# Editing a minibinder against a bacterial pentapeptide repeat protein

The starting design was a 94-residue helical minibinder that rested two helices against its target, a bacterial pentapeptide repeat-containing protein (possibly just one domain of it). All structures here are computed, and each change in binding is a prediction model's assessment of the variant's interface, with nothing measured.

Target: MSEPMDKQQIETILDLHRKWLYDEPGGERANLRGANLWGANLEGANLRDANLRGANLRGANLWGANLEGANLEGANLRGANLWGANLEGANLEGANLRGANLW

Starting design: DDDDDEKKKKRNKLEIAEYSKMARRVIPKLYEHFAAAKTKEEKQAVLNNAIHFHVFFSKIADKFEDADAGDELQKYKKEITEAVAKLRAALAKA

This is the structural model for those sequences.
């Protein structure tokens, strides 16, 4: 049983992803494939085009997050808060959205 | 240092644009979902989301208050304040 990612690990990934989105040096597209993000606070995060395939996002706070074009295939979003999130073009194939707050 | 200032200005503009898109997405949804809600509990949940949005967005607007384009976020902050007030008043009459 892996531990959920801590806040510093998440912030580091999001900082690199932001650089990637802005075409800044040292940027790196977020690769959170299979990541344990149980209960993570991702409120307002810009995860556009991020790889979240198979990620454990159970109970995560994704309020207002930008997930446009993100790969969420097979992700566990059970009980996640997705209120106000942008899911346009996101791949949600096989994702578990049971109990997620979409509104 | 002028190079650092220019990079900061560019980053600020991009972040302000991202938060502006968020406001343009969320503000209409507040009104749409409040109108569609069928129970007082559902309307209260929309109001709670509007209040949460106001708190979240106010922190962002304040972060960029000194930026060249920061007035745009202050405009949306005002719109969110108005939305909270309107929804609160409408719920009180329900």
């Amino acid at each position: 049983m892996s531990e959920p990612m801590d806040k510093q690990q998440i912030e580091t990934i999001l900082d690199l992803h932001r650089k990637w989105l802005y075409d800044e040096p040292g940027g790196e597209r977020a690769n959170l494939r299979g990541a344990n993000l149980w209960g993570a606070n991702l409120e307002g995060a810009n995860l556009r085009d991020a790889n979240l395939r198979g990620a454990n996002l159970r109970g995560a706070n994704l309020w207002g997050a930008n997930l446009e074009g993100a790969n969420l295939e097979g992700a566990n979003l059970r009980g996640a808060n997705l209120w106000g999130a942008n899911l346009e073009g996101a791949n949600l194939e096989g994702a578990n959205l049971r109990g997620a707050n979409l509104w | 240092d002028d190079d650092d200032d220019e990079k900061k200005k560019k980053r600020n503009k991009l972040e302000i644009a991202e938060y502006s898109k968020m406001a343009r997405r969320v503000i209409p949804k507040l009104y749409e979902h409040f109108a569609a809600a069928k129970t007082k509990e559902e309307k209260q949940a929309v109001l709670n989301n509007a209040i949460h949005f106001h708190v979240f967005f106010s922190k962002i607007a304040d972060k960029f208050e000194d930026a060249d384009a920061g007035d745009e976020l202050q405009k949306y902050k005002k719109e969110i304040t108005e939305a909270v007030a309107k929804l609160r008043a409408a719920l009180a009459k329900a």

Binder helix 1 ran along the length of the site. At one end, its R11, L14 and E15 met the target's R18, Y22 and E24. In the middle, binder E18 and R25 hydrogen-bonded to target loops, and further along V26, L30 and H33 lay against target W83 and W103. Helix 2 gathered N49, H52, F53 and F56 around target W63.

## Round 1: R25→W

With R25→W in helix 1, the design was predicted to bind more weakly. The arginine had hydrogen-bonded to the backbone of target G64 and G84 and leaned on target N86, whereas the variant could not be placed with confidence. Arginine has a long reach and several donor groups suited to backbone carbonyls, which a rigid indole probably could not reproduce. R25 stayed.

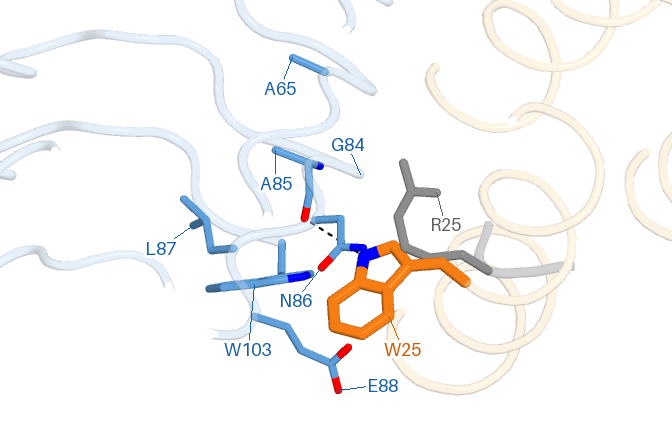
R25→W near target G84, A85 and N86, with the old side chain in gray, the new one in orange and target residues in blue. Only one of the repeated predictions is pictured each time, with dashes for its possible hydrogen bonds; a bond that most other predictions lack is treated as absent in the text.

## Round 2: E18→K

Computed binding went down after E18→K in helix 1. The binder's glutamate had made a hydrogen bond with target N66, and with lysine the model found no reliable arrangement of the complex. Swapping an acceptor for a positively charged donor may have spoiled that pairing, and the edit was dropped.

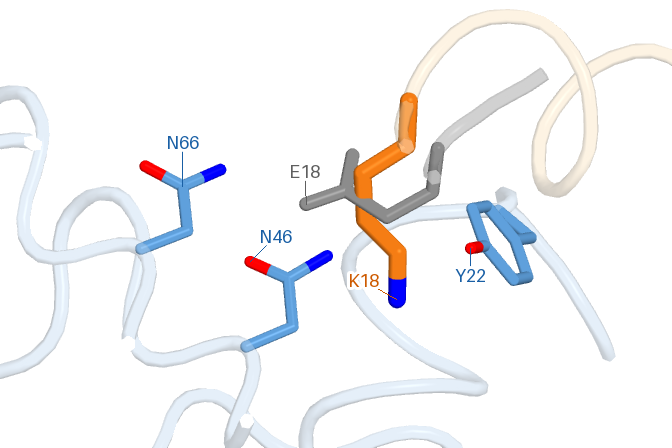
E18→K with target Y22, N46 and N66.

## Round 3: N49→Q

N49→Q, in helix 2, was predicted to improve binding. Both amides hydrogen-bonded to target W63 and rested against target W83, so the contacts alone did not explain the gain. Glutamine's extra methylene may have let it reach the same partners more comfortably. This variant became the parent sequence.

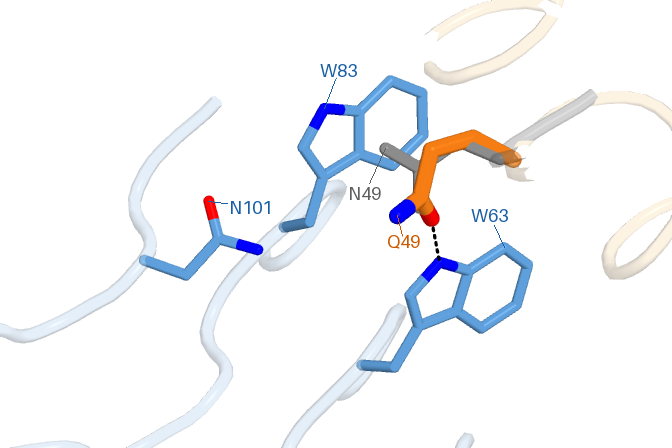
N49→Q beside target W63, W83 and N101.

## Round 4: E15→L

The predicted effect of E15→L was negative. In the parent sequence, this helix 1 glutamate lay against target Y22 and hydrogen-bonded to it. Leucine has no polar group for such a bond, and the variant's position on the target was uncertain. It was not kept.

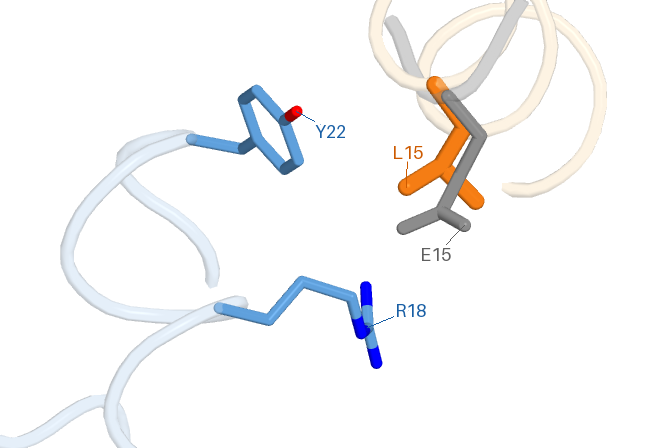
E15→L next to target R18 and Y22.

## Round 5: E15→Y

E15→Y made the design less likely to bind, by the model. The tyrosine gave up the hydrogen bond to target Y22, formed one to target R18 and touched both residues. Binder R11 shifted from target Y22 toward E24, and binder M22 met target G64.

These contacts did not obviously predict a loss. Leucine and tyrosine both remove a negative charge near target R18, however, which suggests that the acid mattered. E15 remained.

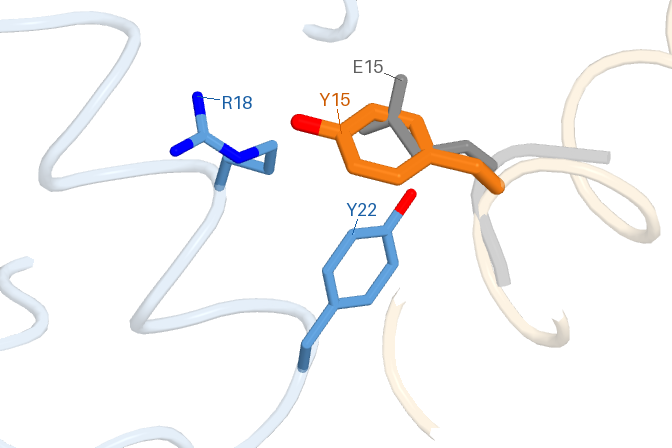
E15→Y with target R18 and Y22.

## Round 6: F56→V

Computed binding fell sharply with F56→V in helix 2. The phenyl ring had covered target E43 and W63, and the valine variant had no dependable binding pose. A short, branched side chain probably could not span that surface, so the parent sequence was unchanged.

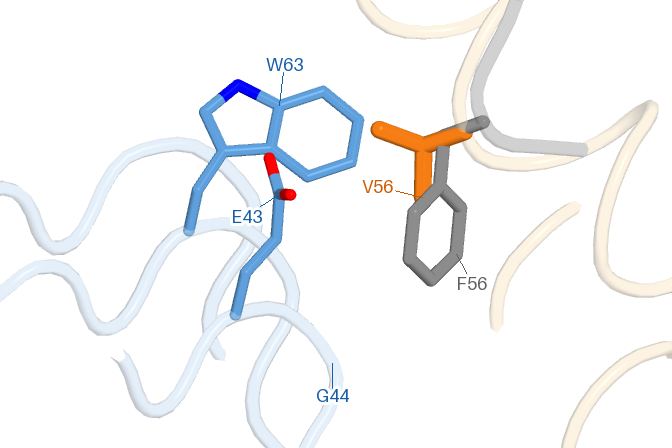
F56→V facing target E43, G44 and W63.

## Round 7: H52→V

H52→V, a turn away on helix 2, was predicted to impair binding severely. Histidine had done two jobs, hydrogen-bonding to target E43 while lying against target W63. Valine has neither a polar group nor a flat ring, which may be why the model could not settle on a complex. The edit was discarded.

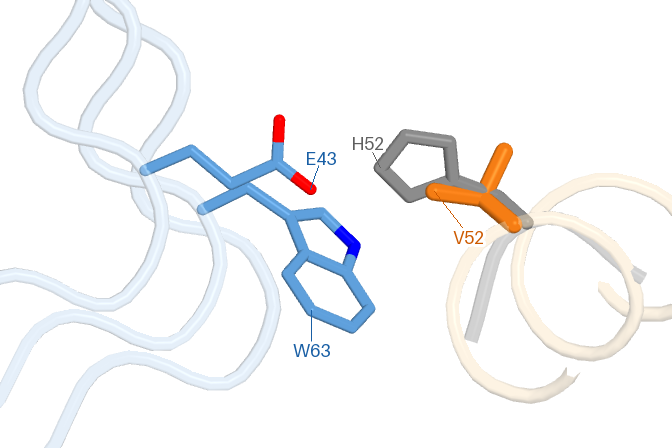
H52→V near target E43 and W63, with the variant superimposed on the parent sequence's pose.

## Round 8: F53→L + F56→L

Together, F53→L + F56→L left the design much less likely to bind, by the model. Both helix 2 rings had touched target W63, with F56 also reaching target E43, and the double variant could not be positioned reliably. Leucine keeps the hydrophobicity but loses the aromatic face. This round could not apportion the loss between the edits, and neither was carried forward.

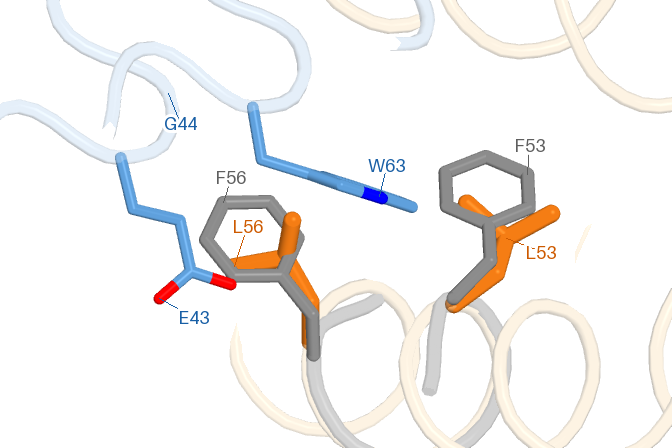
F53→L + F56→L around target E43, G44 and W63.

## Round 9: V26→M

The V26→M variant was predicted to bind much more tightly. From helix 1, valine had reached only target W83, while methionine extended across target W63, G64, W83 and G84. Binder K29 also came to rest on target W83, and binder H33 gained a hydrogen bond to it.

Glycines beside bulky tryptophans leave room that a long, flexible, nonpolar side chain can fill, which likely explains the gain. M26 joined Q49 in the parent sequence.

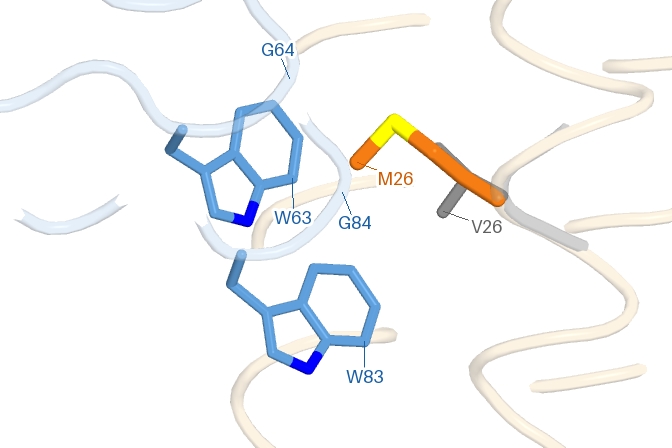
V26→M among target W63, G64, W83 and G84.

## Round 10: F56→Y

F56→Y left computed binding about where it was. Tyrosine covered target E43 and W63 as phenylalanine had, with no new hydrogen bond from its hydroxyl. Set beside the valine result, this suggested that the ring was the useful feature. The parent sequence kept F56.

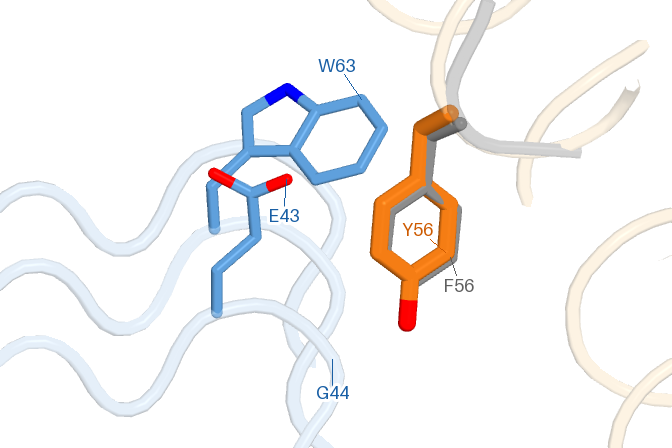
F56→Y against target E43, G44 and W63.

## Round 11: A36→G

The predicted effect of A36→G in helix 1 was neutral. Alanine's methyl group had touched target W103, while glycine made no lasting contact. That contact at the edge of the site apparently contributed little, and the edit was not adopted.

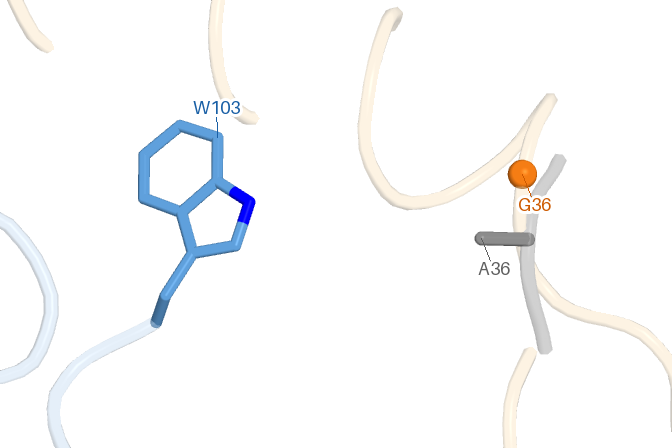
A36→G near target W103.

## Round 12: K10→R + F53→L

Computed binding went up with K10→R + F53→L. In helix 1, lysine had only grazed target Y22, whereas arginine hydrogen-bonded to its backbone. In helix 2, leucine maintained the contact with target W63, and elsewhere binder M22 settled against target W63 and G64.

The new hydrogen bond was a plausible contributor, but neither edit was tested alone, so neither could take the credit. Leucine was evidently acceptable at 53 here, which pointed to F56→L as the likelier problem in round 8, although the background had since changed. Both K10→R and F53→L entered the parent sequence.

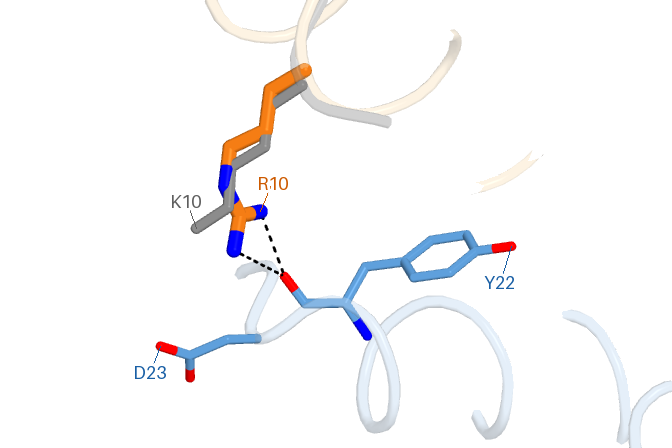
The K10→R edit beside target Y22 and D23.

## Round 13: R11→K

R11→K in helix 1 was predicted to impair binding. Arginine had formed a salt bridge with target E24 and lain against target Y22, despite sitting near the like charge of target R18. Lysine merely brushed target R18 and E24. Positive charge alone seemed insufficient without the reach and flat shape of the guanidinium group, so R11 stayed.

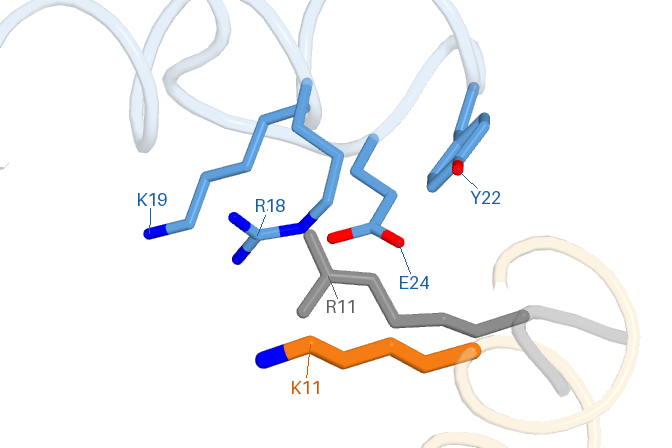
R11→K with target R18, K19, Y22 and E24.

## Round 14: Q49→E

With Q49→E, the design was about as likely to bind as before, by the model. Glutamate preserved the hydrogen bond to target W63 and the contact with target W83. It matches glutamine in length and can also accept a bond from an indole NH, so reach seemed to matter more than charge. Q49 was retained.

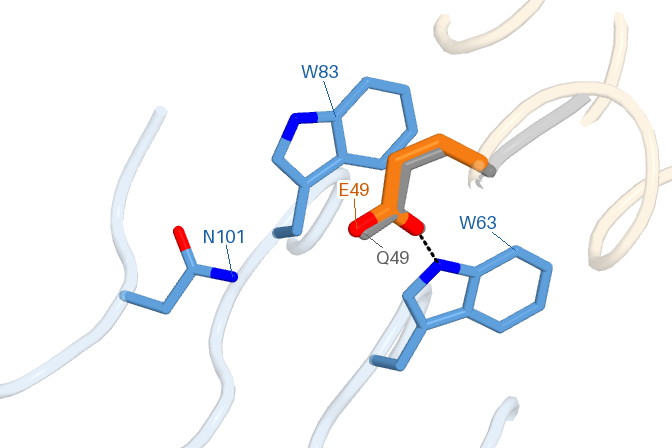
Q49→E beside target W63, W83 and N101.

## Round 15: K7→L + N48→D

K7→L + N48→D made no appreciable difference to predicted binding. Neither original residue had a stable contact with the target. Leucine in helix 1 picked up one with target E24, while aspartate in helix 2 still had none. A nonpolar group against an acidic residue would be expected to offer little, and the pair was left out.

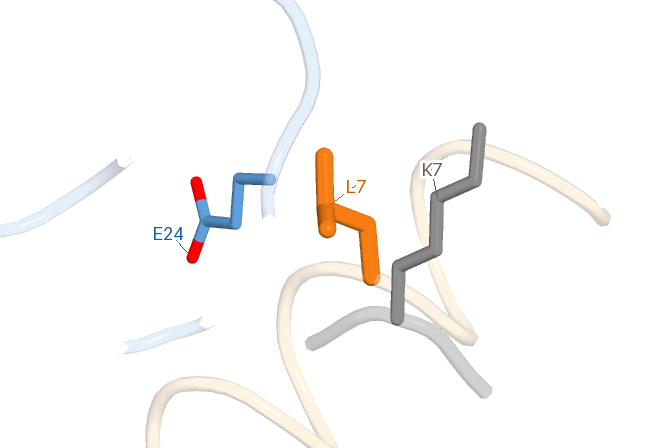
The K7→L edit near target E24.

## Round 16: M26→L

The M26→L variant was predicted to bind more weakly. Leucine still touched target W83 and G84 but no longer reached W63 or G64. Binder R25 also lost its hydrogen bond to the target G64 backbone, and binder H33 lost its hold on target W83. Like valine, leucine is branched and shorter than methionine, and it apparently could not bridge the two loops. M26 remained.

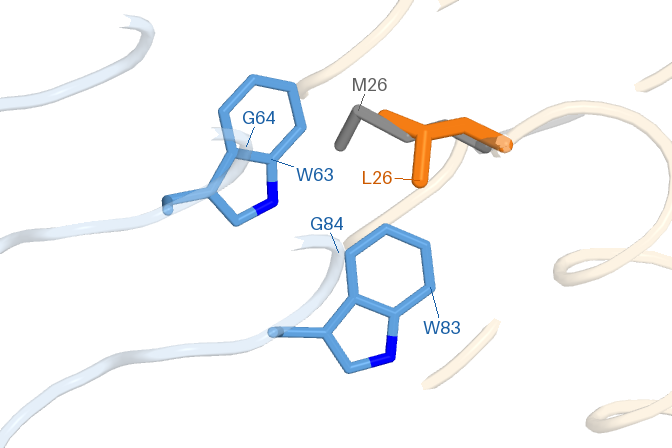
M26→L among target W63, G64, W83 and G84.

## Round 17: H52→T

For H52→T, the predicted effect was negative. Threonine stayed against target W63 but lost both the hydrogen bond and the packing with target E43. Its hydroxyl probably sat too close to the binder's helix to replace the imidazole, consistent with the loss seen for the similarly sized valine. H52 was kept.

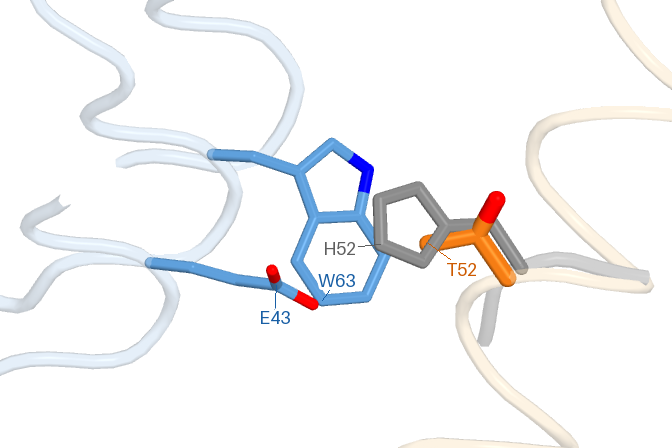
H52→T with target E43 and W63.

## The resulting design

The best design was the one from round 12, carrying K10→R + V26→M + N49→Q + F53→L. It was predicted to bind much more tightly than the starting design, and its interface was modelled with confidence.

Final design: DDDDDEKKKRRNKLEIAEYSKMARRMIPKLYEHFAAAKTKEEKQAVLNQAIHLHVFFSKIADKFEDADAGDELQKYKKEITEAVAKLRAALAKA

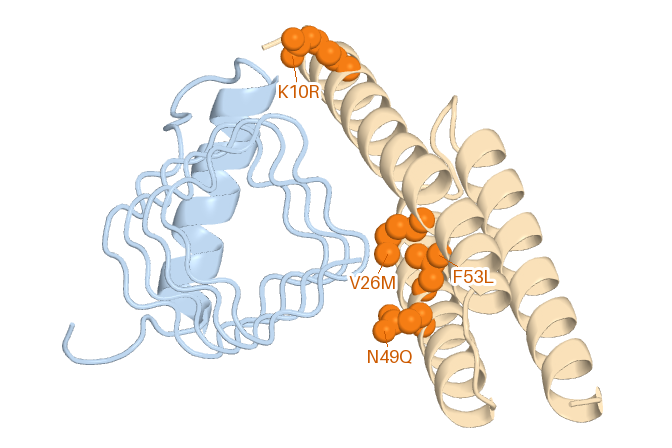
The whole final complex, with the target in pale blue, the binder in pale orange and the side chains that differ from the start as orange spheres.

## What this target wants from a binder

The predictions favor close coverage of target W63, W83 and the glycines that follow them. On the binder, that means methionine at 26 to span both loops, an aromatic ring (F or Y) at 56, and histidine at 52 to touch target W63 while bonding to E43. Position 49 suits a hydrogen-bond acceptor with the length of Q or E, and 53 can take F or L. Binder M22, K29, L30 and H33 complete this patch, though they were never varied.

Along helix 1, the predictions favor specific polar partners: binder R25 for the target's glycine backbones, E18 for target N66, E15 for target R18 and Y22, and R11 for target E24. Binder R10 adds a bond to the target Y22 backbone, but its predicted benefit was seen only together with L53.

The changes to avoid, by the model, are short or branched side chains at binder positions 26, 52 and 56, loss of the acids at 15 and 18, and replacement of R11 or R25, even with lysine in the case of R11. The edits tried at 7, 36 and 48 offered no predicted gain.